Biochemist: The target is a NUDIX hydrolase from Arthrobacter: MGHIGSYLWKIRQHLGSQLVLLPGAQGLVLGQEGHALFQRRADNGVWELPAGGCEPGQSFRTAAVAELFEETGLVAKIEDLEPFACLSDPSIHTLTYPNGDQVQAFAMCFVLASWEGSLSAEESEVSDLGFFPLIDPPSPTHAPTLEVLKLYALFRETGVFQAN

The starting design is an 85-residue minibinder: SNDSADLKEFRRLRRIVEKKLAAAPGTLHKALRRILGTIEEAIAAVKNGQGDLADDYRKDIRKAYQFYLKRAAQSAVKLKKQAAQ

The two are predicted to dock like this:
């Protein structure tokens, strides 16, 4: 995401809305009954998983933990992240945001069921937070997020990391 | 001019936040960078003839700072809990 002050935001100062290749990480945070944490974007009202672009100096794992805390207030340990997929198919993960900015994202996806802290939204980017069943995600859900849920189901069924 | 005073203030605030960022743990970097980005937009606006927006930017900077304080407090609770174990 291109929040104010981020690396992507700085790139935008020079490139405007042109297509940017963005490495990022996202977390499938499982709570009670296997329900997953979703966040609602403040800019368009669409639900998604907690996610963000990597900052200089971050690995995918440190980006996932830092982004989860910053956006949702939840604290996760790096060792509790289990990688299950990488969503990189440009036909699925090339996005145009409401302001016209274009991104082709490469998302390392982790699942975790252990975390601490209490939900506390970062209101400039997140208007709502909630746990929803994987089979009944909130409406409307970001289309690439729906693909990540499919990849998770395949990971659970096969035990094989999903590269897409 | 008023623009000159506004720029001097925003540049001073930028230096203060840059020092905080340099000393902060990584989990607080995004919050501090939001403050810096807002200050950078304020500076750009005043330099580009939009100095009448300076008070709006002060409000936004204050809001971003309050969020940073909230995350910093949440981070301190984690450290106390870890130390107690």

Where do they meet?

Structural biologist: The site centres on a target helix bearing Glu67, Phe69, Glu70 and Glu71, with Glu122 and Glu125 in a nearby loop. The binder's second helix supplies salt bridges, while its third lies against target Phe69 and Val75. Every structure and binding outcome here is computed, not measured.

Biochemist: What does the mutation K30I do?

Structural biologist: Binder Lys30, in the second helix, forms salt bridges with target Glu67, Glu70, Glu71 and Glu125. This candidate is predicted to bind far worse, so the starting design remains our baseline. No reliable pose emerges, probably because isoleucine cannot compensate the clustered negative charges.

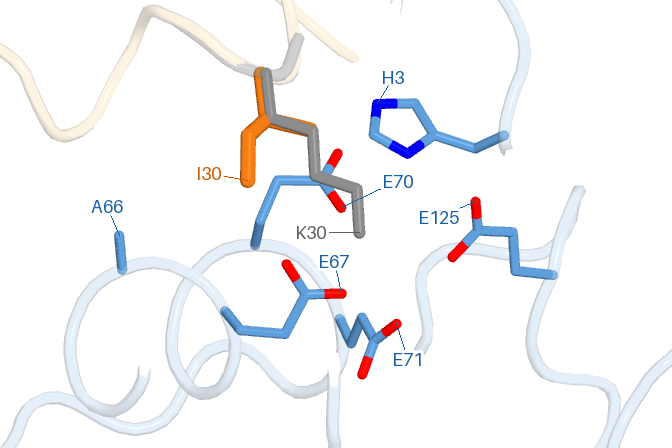
K30I overlaid on the earlier pose near target Glu67, Glu70, Glu71 and Glu125, with the old side chain gray, the new one orange and target residues blue. Throughout, dashed lines are the polar contacts of just the one model drawn; the text counts only contacts that most of the models share.

Biochemist: And G37F, further along that helix?

Structural biologist: Binder Gly37 just grazes target Ile4, Gly5 and Trp9. Phenylalanine is far inferior by the score. The binder can no longer be placed with confidence, suggesting that the ring has no room there.

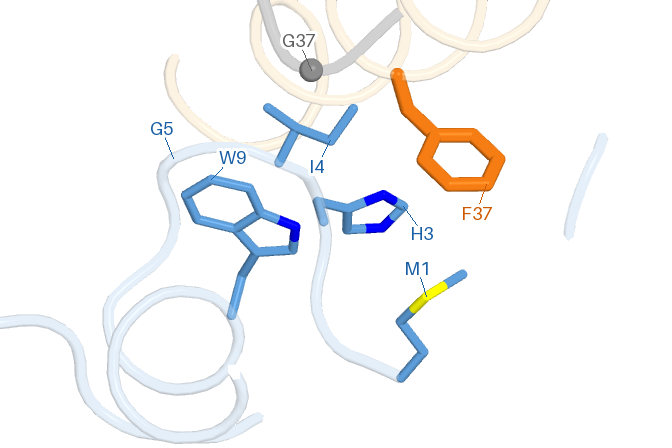
G37F beside target Ile4, Gly5 and Trp9.

Biochemist: What about A31K?

Structural biologist: Binder Ala31 lightly touches target Glu70. The mutation is predicted to be severely damaging and leaves the pose uncertain. Although lysine complements glutamate in charge, it may be too long for this spot.

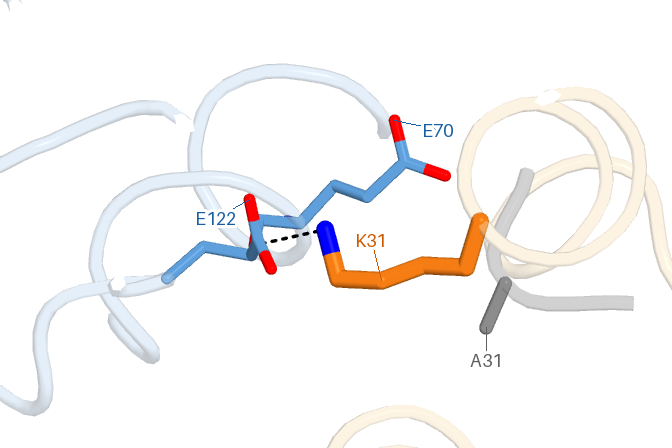
A31K near target Glu70 and Glu122.

Biochemist: How does T27L fare?

Structural biologist: Binder Thr27, also in the second helix, rests against target Phe69. The modelled interaction gets stronger, and this candidate becomes the baseline. Leucine reaches target Val65 as well as Phe69. The added hydrophobic contact seems to outweigh a salt bridge lost between binder Lys30 and target Glu70.

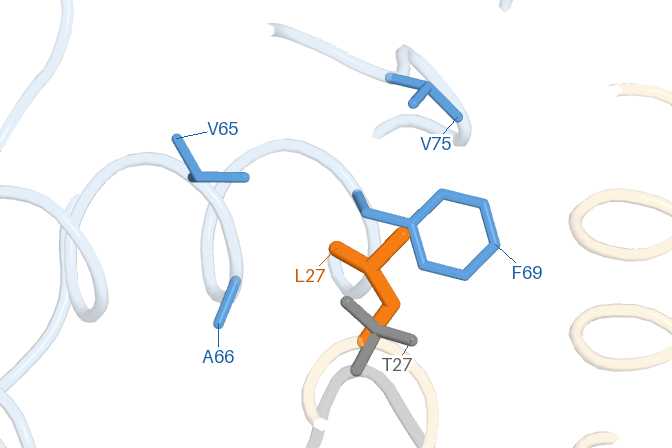
T27L with target Val65, Ala66, Phe69 and Val75.

Biochemist: What happens with K78Y, in the third helix?

Structural biologist: Binder Lys78 lies against target Val75 and Glu116. Tyrosine is predicted to be advantageous and is carried forward. It has the same partners, but its ring may cover the valine better. Binder Lys81 also regains a salt bridge to target Glu116.

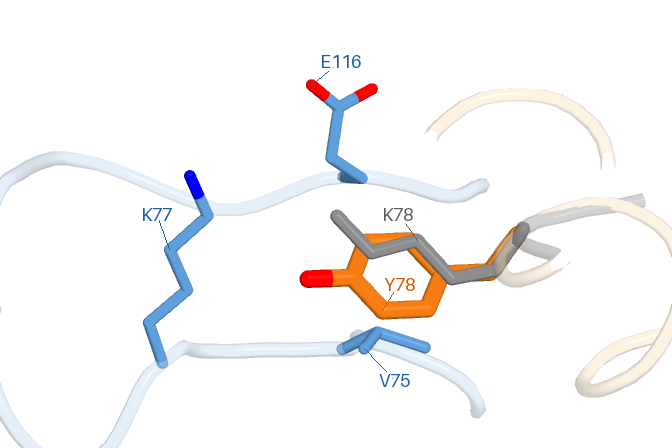
K78Y beside target Val75, Lys77 and Glu116.

Biochemist: And R33H?

Structural biologist: Binder Arg33, in the second helix, touches target Gly5 and pairs with the charge of Glu55. Histidine is predicted to be tolerated, without gain, so the baseline stands. It only brushes target Ile4, Gly5 and Lys10, which suggests the lost salt bridge contributes little.

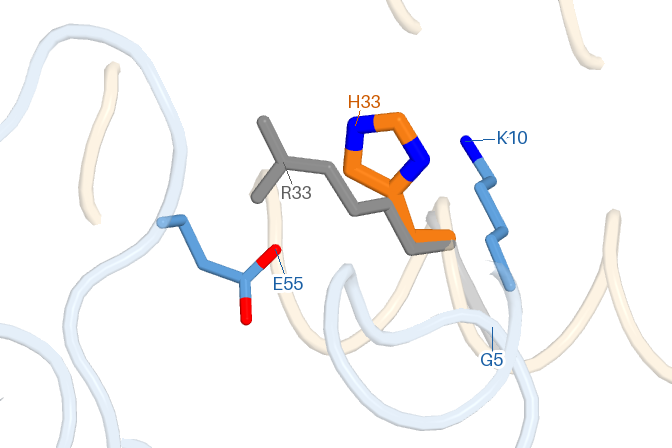
R33H near target Gly5, Lys10 and Glu55.

Biochemist: What does L28F do in the same helix?

Structural biologist: Binder Leu28 makes glancing contact with target Phe69. The candidate is predicted to bind much worse and is dropped. The new ring finds no consistent partner, while binder Arg33 and Arg34 lose packing against target Glu55 and Glu122, respectively. Perhaps the extra bulk shifts the helix.

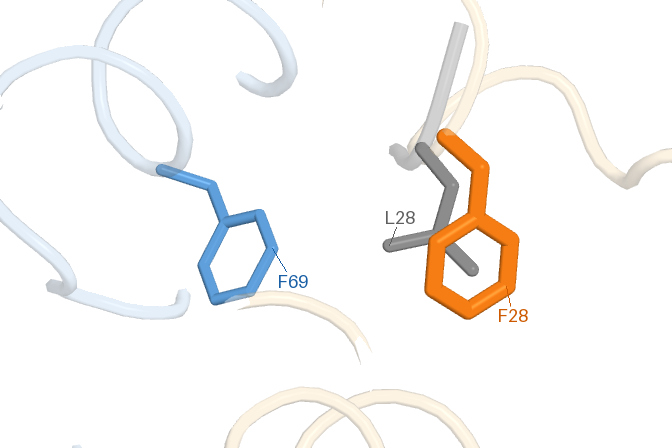
L28F with target Phe69.

Biochemist: How about S75L?

Structural biologist: Binder Ser75 meets target Phe69 from the third helix. Leucine is superior by the score and joins the baseline. It contacts the same ring, probably offering more nonpolar surface, and binder Leu27 now reaches target Ala66 too.

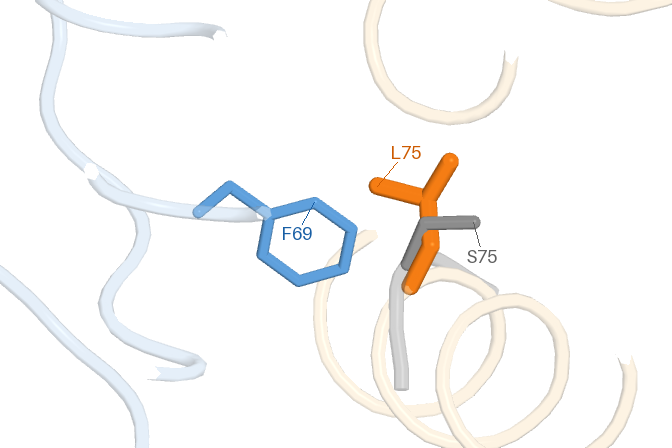
S75L beside target Phe69.

Biochemist: And L75D at that position?

Structural biologist: Binder Leu75 sits against target Phe69. With aspartate, the modelled interaction gets much weaker, so leucine stays. Aspartate hardly reaches the ring, and a carboxylate is likely costly to shield from water beside this hydrophobic surface.

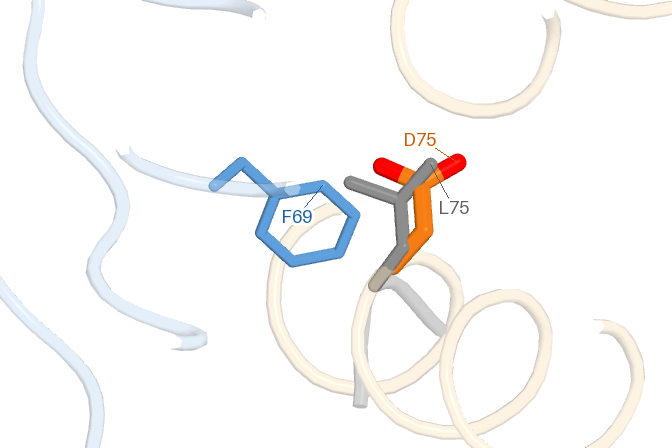
L75D beside target Phe69.

Biochemist: What about L28V?

Structural biologist: Binder Leu28 still only skims target Phe69. Valine is about level by the score and is not adopted. It skims the ring too, while binder Arg34 gains contact with target His3 and binder Arg33 loses its salt bridge. The position apparently accepts a smaller aliphatic residue more readily than a large aromatic one.

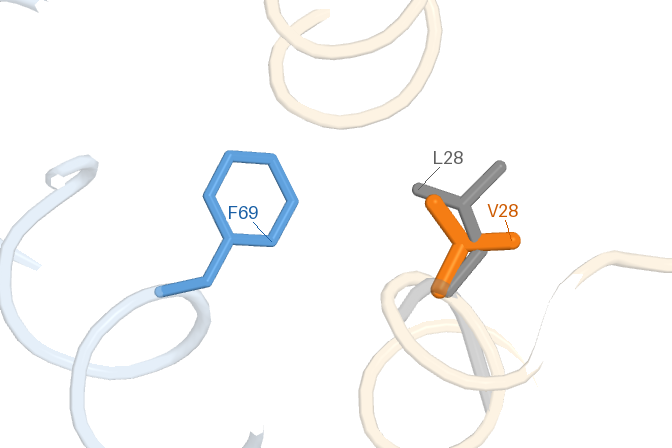
L28V with target Phe69.

Biochemist: How does K70I compare?

Structural biologist: Binder Lys70, in the third helix, hydrogen-bonds to target Ser120. Predicted binding is essentially unchanged, and the baseline keeps lysine. Isoleucine makes no lasting contact with the target, so that hydrogen bond appears dispensable.

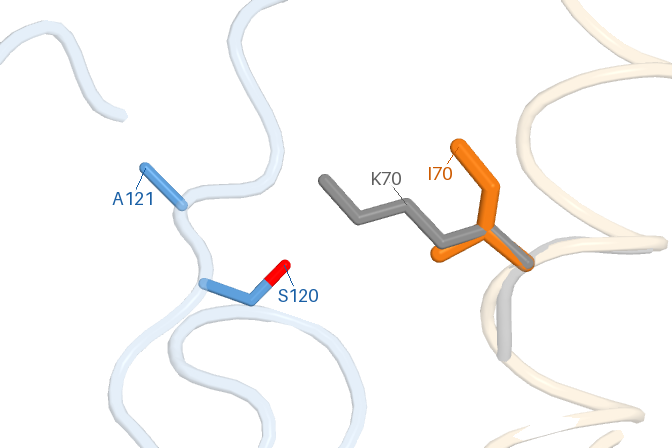
K70I near target Ser120 and Ala121.

Biochemist: What does R33Y do?

Structural biologist: Binder Arg33 has its contact with target Gly5 and its salt bridge to Glu55. Tyrosine is predicted to be neutral and is not retained. It lies against both residues, the backbone of binder Ala31 hydrogen-bonds to target Glu70, and binder Arg34 touches target His3. These additions evidently bring no net benefit.

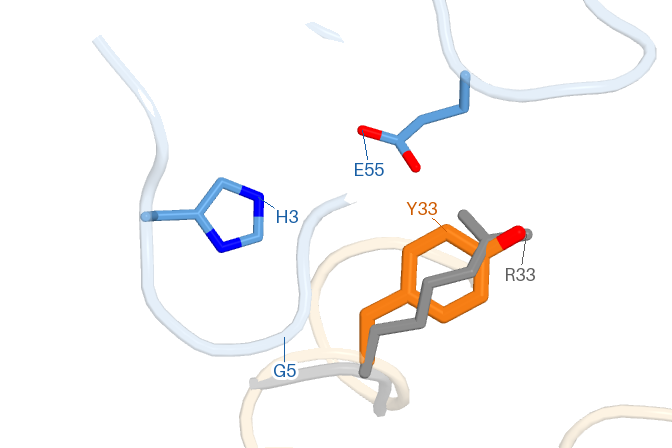
R33Y with target His3, Gly5 and Glu55.

Biochemist: And R33N?

Structural biologist: This replaces the same arginine beside target Gly5 and Glu55. The modelled interaction stays about as strong, leaving the baseline in place. Asparagine keeps only the Gly5 contact, again suggesting that this position needs no positive charge.

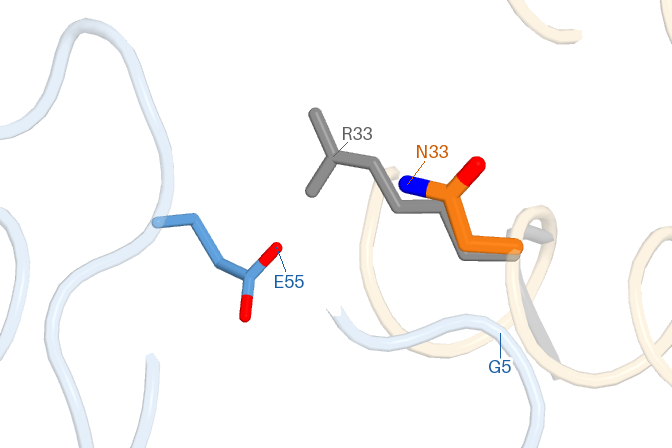
R33N near target Gly5 and Glu55.

Biochemist: What happens with R71T?

Structural biologist: Binder Arg71, in the third helix, hydrogen-bonds to the backbone of target Phe69, Glu70 and Ser120, and also leans on Phe69. Threonine is predicted to be highly damaging, so arginine stays. There is no dependable pose, plausibly because threonine is too short to bridge the target's helix and loop.

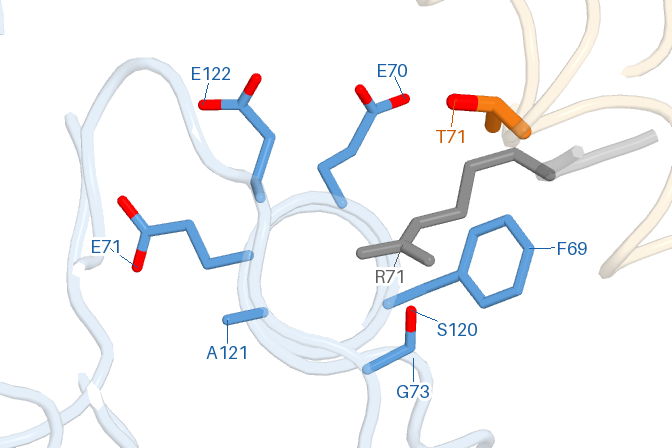
R71T among target Phe69, Glu70 and Ser120.

Biochemist: How about R34K?

Structural biologist: Binder Arg34, in the second helix, forms salt bridges with target Glu70, Glu122 and Glu125, plus a hydrogen bond to Ser124. The candidate is predicted to bind about equally well, and the baseline holds. Lysine loses the hydrogen bond but preserves the salt bridges, so charge may matter more than exact shape.

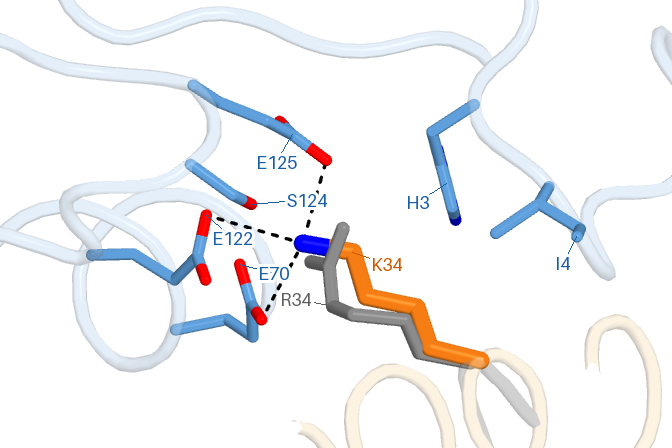
R34K with target Glu70, Glu122, Ser124 and Glu125.

Biochemist: Which design comes out best overall?

Structural biologist: The one combining T27L, K78Y and S75L. It is far superior to the start by the score, and its interface is confidently predicted. Its sequence is: SNDSADLKEFRRLRRIVEKKLAAAPGLLHKALRRILGTIEEAIAAVKNGQGDLADDYRKDIRKAYQFYLKRAAQLAVYLKKQAAQ

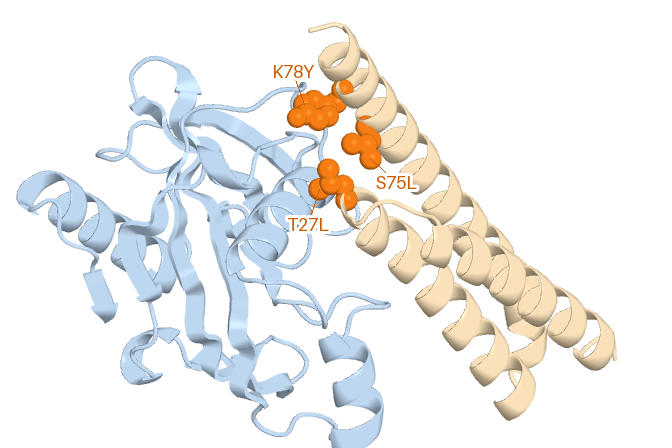
The whole final complex, with the target pale blue, the binder pale orange and the side chains from T27L, S75L and K78Y as orange spheres.

Biochemist: So what does this target want from a binder?

Structural biologist: The predictions favor well-placed positive charges facing the target's glutamates: lysine at binder position 30, and arginine or lysine at 34. They also favor binder Arg71 reaching the target backbone. Alongside these polar anchors, they reward hydrophobic coverage, with binder Leu27 and Leu75 around target Phe69, and binder Tyr78 against target Val75. Binder Glu41, Phe67 and Gln74 make contacts too, but no candidate tests them, while positions 33 and 70 accept the substitutions tried.

The predictions disfavor trading binder Lys30 or Arg71 for shorter, uncharged residues, or putting an acid at binder position 75. They also argue against added bulk at binder positions 28, 31 and 37, where a residue that hardly touches the target may still have little room to grow.